A histidine juts from a helix of a bacterial ParE-like toxin domain, the target here, at a site bordered by a tyrosine and several positively charged side chains. Facing it is a helical minibinder of 71 residues. Structures and outcomes alike are computed, so every verdict on binding is a prediction from a modeled interface, not a measurement.

Target: MTRIAEVIQAPVFEKQKKKLHKQDIKNLDTAVRTIINNPVAGDMKKGDLQGIRVYKYKSNDRQILLAYKVSDSTLFLYAFGSHENFYRDLKKYLQK

Starting binder: PSAAELERRLDILFRRRARAERAMDRVQAKIDAAKSDAERARLQDRHDRLQQRAFRVGDRIDAVFDELQSQ

Co-folded model of the target and the binder:
Amino acid sequence: MTRIAEVIQAPVFEKQKKKLHKQDIKNLDTAVRTIINNPVAGDMKKGDLQGIRVYKYKSNDRQILLAYKVSDSTLFLYAFGSHENFYRDLKKYLQK
Amino acid sequence: PSAAELERRLDILFRRRARAERAMDRVQAKIDAAKSDAERARLQDRHDRLQQRAFRVGDRIDAVFDELQSQ
């Protein structure tokens, strides 16, 4: 069973987090802790997003998606947000 | 179904979710203004049902997006 030893935030993820209010940050941090404790919690994506998992959580009555990948013992946090903008932003980031 | 049809389905689903979320916001305003616990409880229940509807639409959006990615 893989233990997470390191968490790396992509630049997109960091920028999104800076825009959050305190309660949203608490909800995001809870979601990240859930992933650290169970790295397979998110659904594995296919096609252009192969290797990426997406975890859904609730924040302020809204459903939020969080994209991540685990490689070795490192958790990579790529992006979070609502559906359409989330997937479009994720694809653009990964194409770079 | 073609990629064009799947994209039309996404547009419909996004509009449905936006309608449910706007309805949630209107009910929230009524919750904030409620004068009795009984009224507040009824409104909270309606808010929760609208939220579940929005979440179910979100699941459908995910499924359509997954199908688009497989083409």

At the start, the binder's Phe14, Arg17, Gly58, Ile61 and Asp62 surround that histidine, His83. Every replacement is in the binder, and each mutant is compared with the baseline, the best design so far.

Q: What does p.Phe14Arg do on the binder's first helix?

A: It brings a predicted gain and becomes the baseline. Phe14 rests against the target's His83 and Glu84, whereas Arg14 gives up that packing and sits near the like-charged target Arg88. Those contacts don't explain the gain. Shifts elsewhere might: although binder Arg17 loses its hydrogen bond to His83, binder Met24, Phe65 and Gln69 pick up the target's Asp61, Leu49 and Lys91, respectively.

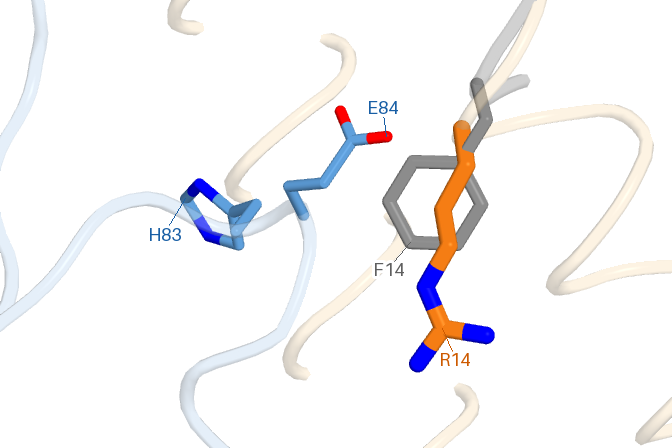
Here p.Phe14Arg appears with the old side chain gray, the new one orange, and target His83 and Glu84 blue. Only one of the repeated predictions is pictured each time, with dashes for its possible hydrogen bonds; the text follows the consensus of the predictions, so the two can differ.

Q: How does p.His47Lys + p.Asp59Gln + p.Phe65Met fare on the second helix?

A: Predicted affinity falls sharply. In the baseline, His47 touches target Asp61, Asp59 forms a salt bridge with target Lys56, and Phe65 lies against target Leu49 and Tyr87. The mutant cannot be placed reliably; losing the charge pair and the ring packing may both matter.

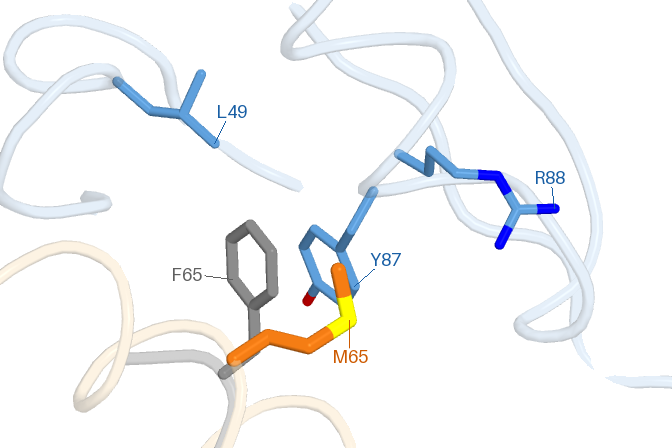
Overlaid on the earlier pose, p.Phe65Met is shown with target Leu49, Tyr87 and Arg88.

Q: What about p.Asp25Asn + p.Asp59Phe + p.Ile61Gly?

A: The calculation strongly disfavors it. The acids that pair with target Arg62 and Lys56 are gone, as is the isoleucine against His83, and no dependable binding arrangement emerges. Glycine may also loosen the helix, but the effects can't be separated.

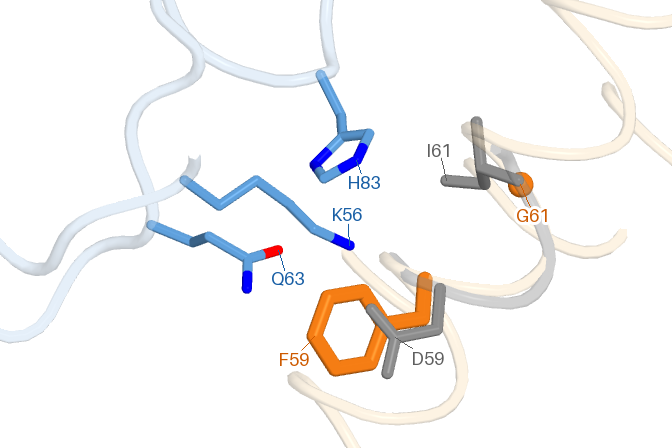
The replacements p.Asp59Phe + p.Ile61Gly are laid onto the earlier pose beside target Lys56, Gln63 and His83.

Q: What happens with p.Phe55Arg alone?

A: The result is a large predicted loss. Phe55 lies across the target's Lys58, Arg62 and Gln63, and with arginine there the binder's placement becomes uncertain. A ring can cover the hydrocarbon stems of basic side chains, while another positive charge probably repels them.

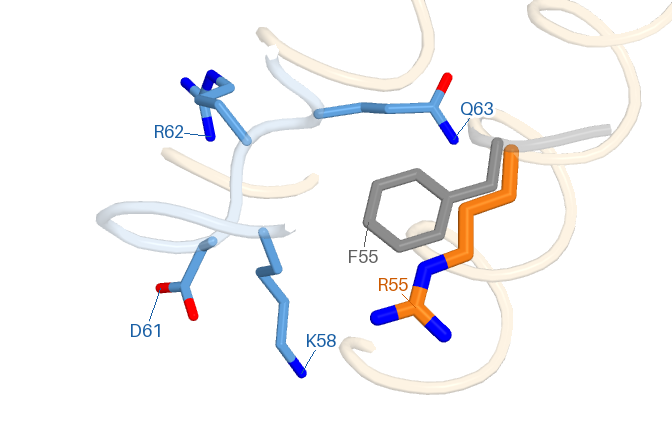
Target Lys58, Asp61, Arg62 and Gln63 frame p.Phe55Arg, superimposed on the earlier pose.

Q: Where does p.Arg14Tyr + p.Arg17Glu + p.Gln69Met lead?

A: Predicted affinity rises sharply, and all three replacements enter the baseline. Tyr14 restores ring packing against target His83 and Glu84. Glu17 gives up arginine's salt bridge to Glu84 but hydrogen-bonds to His83. Met69 trades a hydrogen bond with target Lys91 for glancing contact with Asp48, Leu49 and Leu94. Meanwhile, binder Glu7 pairs with Lys91, and binder Ile61 reaches target Tyr87. Shedding positive charge plausibly suits this basic site, though no single replacement can take the credit.

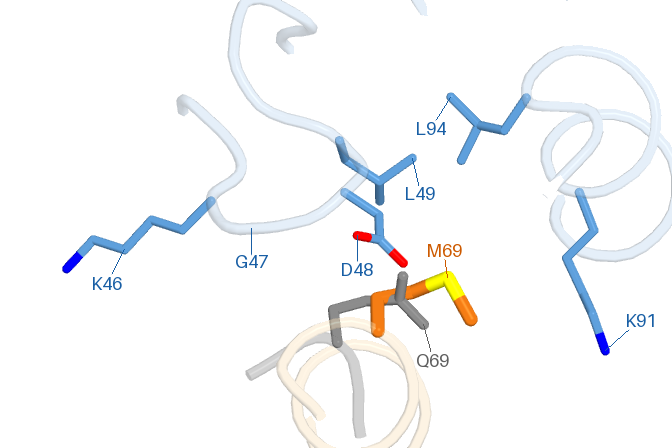
The view shows p.Gln69Met with target Lys46, Gly47, Asp48, Leu49, Lys91 and Leu94.

Q: What comes of p.Gln51Glu?

A: Predicted affinity holds about level, so the baseline stays. A hydrogen bond to the backbone of target Asp61 gives way to packing against that residue and a salt bridge with target Lys58. Binder Asp25 also ends up near the like-charged Asp61, so the changes may cancel.

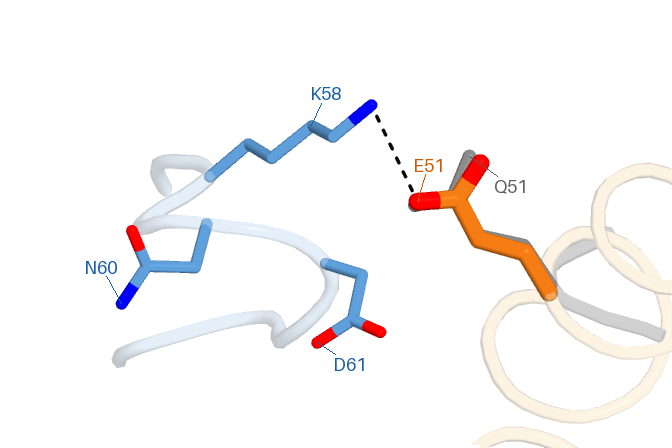
Target Lys58, Asn60 and Asp61 accompany p.Gln51Glu.

Q: How is p.Tyr14Arg + p.Glu17His + p.Gly58Leu received?

A: It is heavily disfavored by the calculation. All three original residues touch target His83, Gly58 through a backbone hydrogen bond, and the mutant has no trustworthy docked structure. Leucine may crowd a close approach that glycine allows, but it is never tested alone.

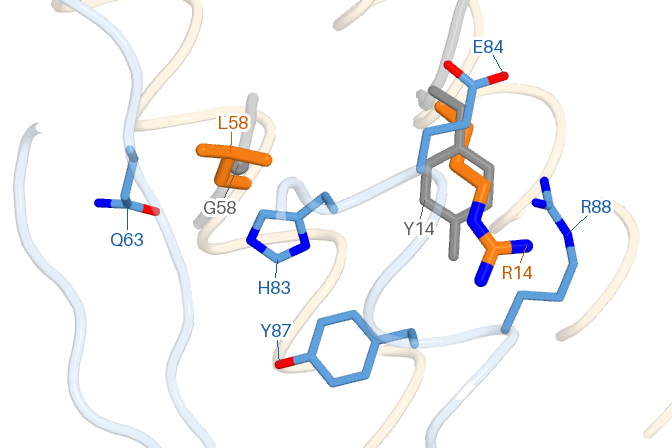
The replacements p.Tyr14Arg + p.Gly58Leu appear with target Gln63, His83, Glu84, Tyr87 and Arg88.

Q: And p.Glu17Leu + p.Glu21Asn + p.Gln51Ala?

A: A large predicted loss follows. Leu17 still leans on target His83, but its side chain cannot hydrogen-bond. Ala51 loses the bond to target Asp61's backbone and only grazes that residue. Asn21 keeps contact with target Arg62 and adds a backbone hydrogen bond, apparently too little to compensate.

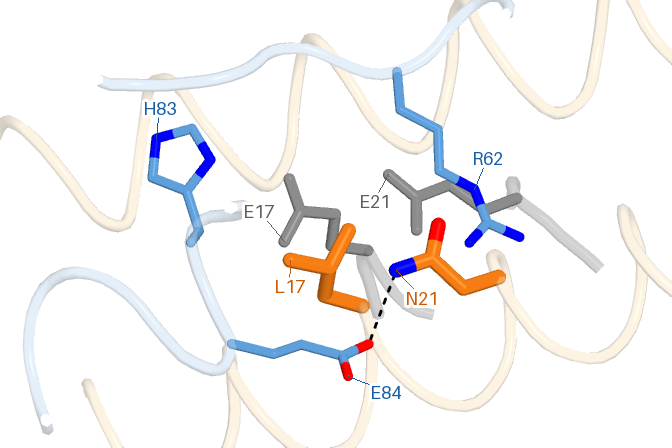
Target Arg62, His83 and Glu84 are drawn around p.Glu17Leu + p.Glu21Asn.

Q: What does p.Phe55Pro do?

A: Predicted affinity drops steeply. The ring lying against target Lys58 and Gln63 disappears, and the modeled complex is unreliable. Proline may distort the helix, but since arginine also fares badly here, lost packing is a likely shared cause.

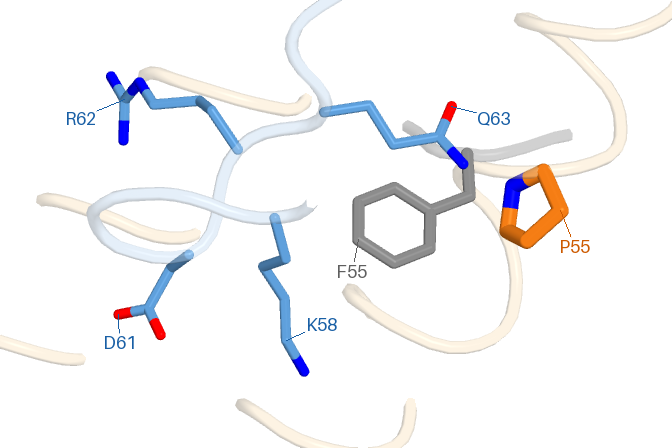
Mapped onto the earlier pose, p.Phe55Pro sits with target Lys58, Asp61, Arg62 and Gln63.

Q: How about p.Glu7Asp, early in the first helix?

A: The calculation has no real preference, and Glu7 stays. Either acid forms the salt bridge with target Lys91, suggesting that side-chain length matters little here.

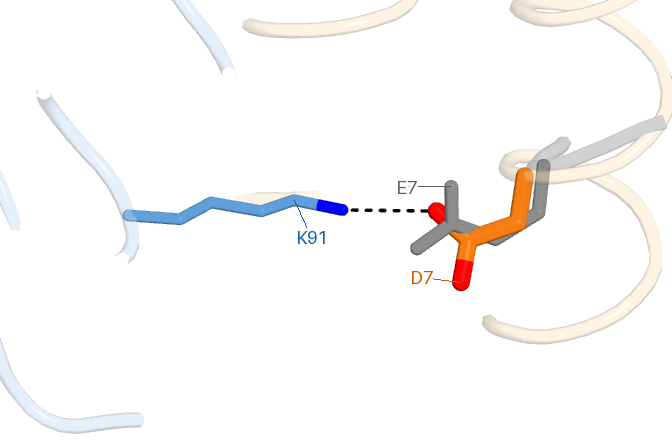
Target Lys91 is shown beside p.Glu7Asp.

Q: What follows from p.Tyr14Leu + p.Ile61Gln + p.Met69Asn?

A: This mutant is disfavored by the calculation. Leu14 keeps the contacts with target His83 and Glu84, and Asn69 gains a hydrogen bond to target Lys46's backbone. However, Gln61 retains His83 while losing target Tyr87, which binder Asp62 now leans on, and binder Glu7 and Phe65 both let go of Lys91. Thinner coverage of that target helix may be the cost.

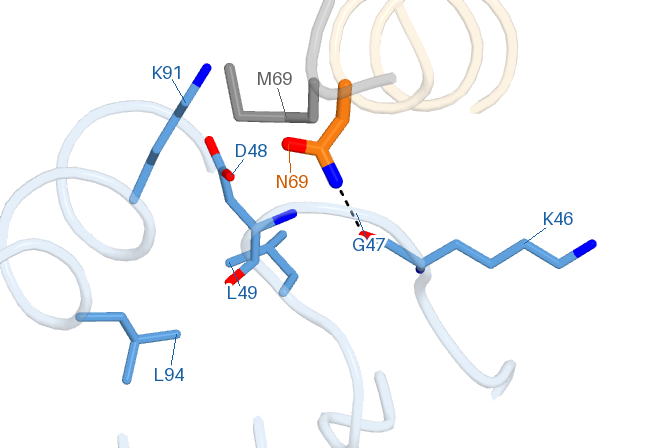
Around p.Met69Asn are target Lys46, Gly47, Asp48, Leu49, Lys91 and Leu94.

Q: How does p.Glu21Phe + p.Asp59Leu + p.Asp62Glu compare?

A: It shows a large predicted loss. Phe21 maintains contact with target Arg62, but Leu59 drops the salt bridge to target Lys56 and finds no lasting partner. Glu62 keeps its own bridge to Lys56 while losing the hydrogen bond to target Tyr87. The missing polar links are plausible culprits.

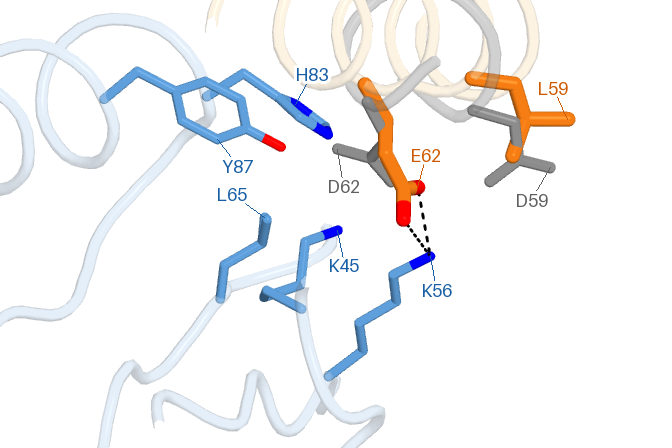
The pair p.Asp59Leu + p.Asp62Glu is shown with target Lys45, Lys56, Leu65, His83 and Tyr87.

Q: What is the effect of p.Ser70Asn, near the binder's C-terminus?

A: Predicted affinity is essentially unchanged, and serine is kept. Ser70 has no consistent partner, and asparagine merely brushes target Lys46 and Gly47, as befits a position on the rim.

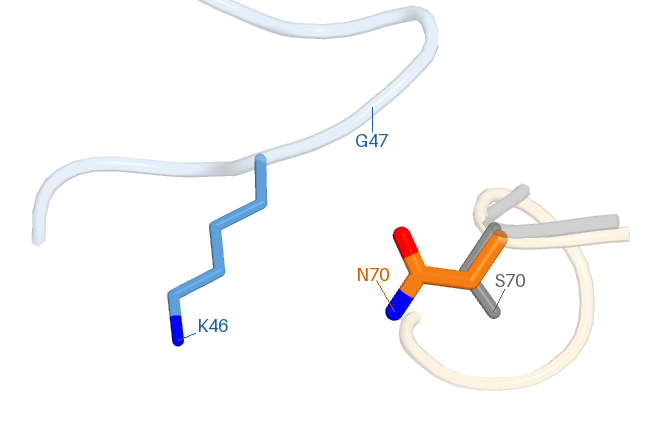
Target Lys46 and Gly47 appear alongside p.Ser70Asn.

Q: What happens with p.Phe65Tyr?

A: Predicted affinity falls. Phenylalanine nestles against target Tyr87 and Lys91, while tyrosine keeps only Tyr87. The added hydroxyl may shift the ring or be awkward to bury.

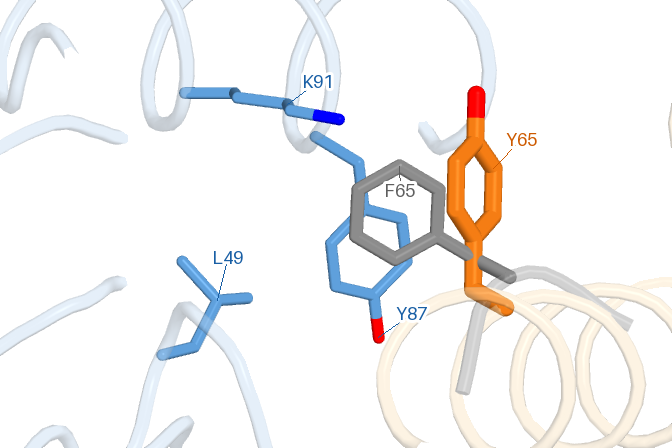
This view sets p.Phe65Tyr among target Leu49, Tyr87 and Lys91.

Q: And with p.Asp59Trp?

A: The calculation disfavors it. The salt bridge to target Lys56 is reduced to a faint touch from the bulky ring. This single replacement suggests that the charge matters, consistent with the combined mutants carrying glutamine, phenylalanine or leucine here.

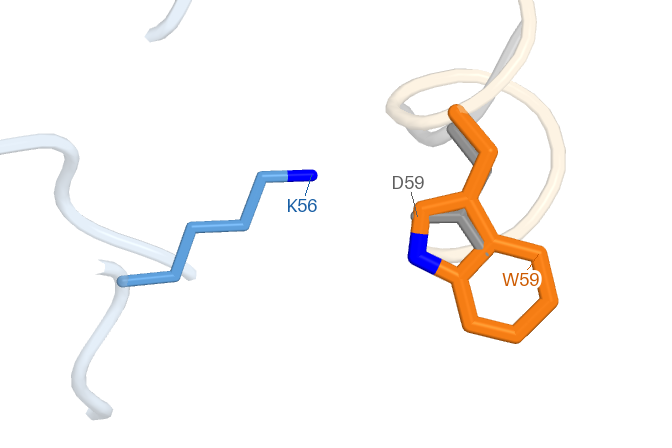
Target Lys56 is drawn with p.Asp59Trp.

Q: How does p.Glu7Asn + p.Glu17Gly + p.Asp66Thr turn out?

A: The predicted loss is large. Asn7 turns the salt bridge with target Lys91 into a hydrogen bond, Gly17 loses hold of target His83, and Thr66 scarcely reaches target Lys45, the aspartate's salt-bridge partner. Binder Tyr14 also slips off His83. Removing these acids probably spoils the charge match, despite a new backbone hydrogen bond between binder Met69 and target Asp48.

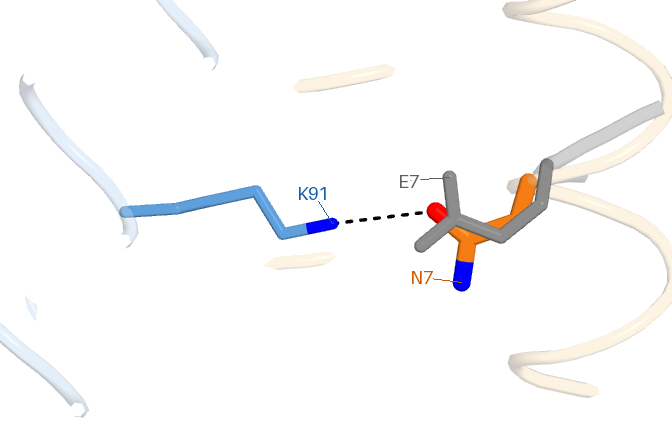
The replacement p.Glu7Asn is shown next to target Lys91.

The best design overall is the starting binder with p.Phe14Tyr + p.Arg17Glu + p.Gln69Met, a large predicted gain over the start with a confidently modeled interface.

Final binder: PSAAELERRLDILYRREARAERAMDRVQAKIDAAKSDAERARLQDRHDRLQQRAFRVGDRIDAVFDELMSQ

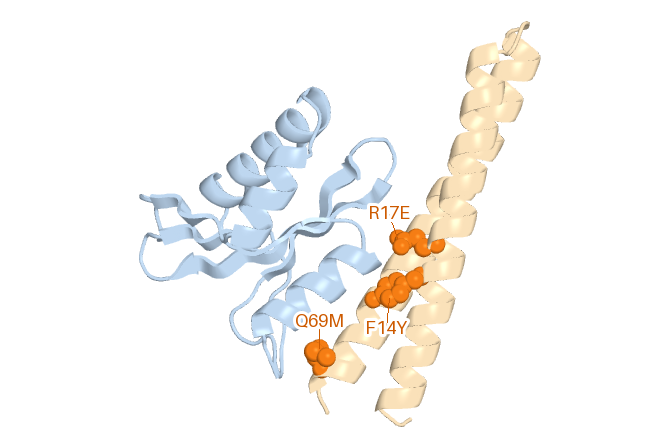
The whole final complex shows the target in pale blue and the binder in pale orange, with side chains that differ from the start as orange spheres.

So what does this target want? The predictions favor enclosing its His83 with a packing side chain such as tyrosine at binder position 14, a hydrogen-bonding glutamate at 17, glycine at 58 and isoleucine at 61, though the evidence for these comes mostly from combined replacements. Single replacements support phenylalanine at 55, against target Lys58 and Gln63, and at 65, against target Tyr87 and Lys91.

Around that core, the predictions favor acids facing the target's bases: binder Asp59 and Asp62 with Lys56, Asp25 with Arg62, Asp66 with Lys45, and either acid at position 7 with Lys91. Binder positions 51 and 70 tolerate conservative changes. The predictions argue against stripping out those acids, putting arginine or proline at 55, adding a hydroxyl at 65, or disturbing several of His83's neighbors once they are in place.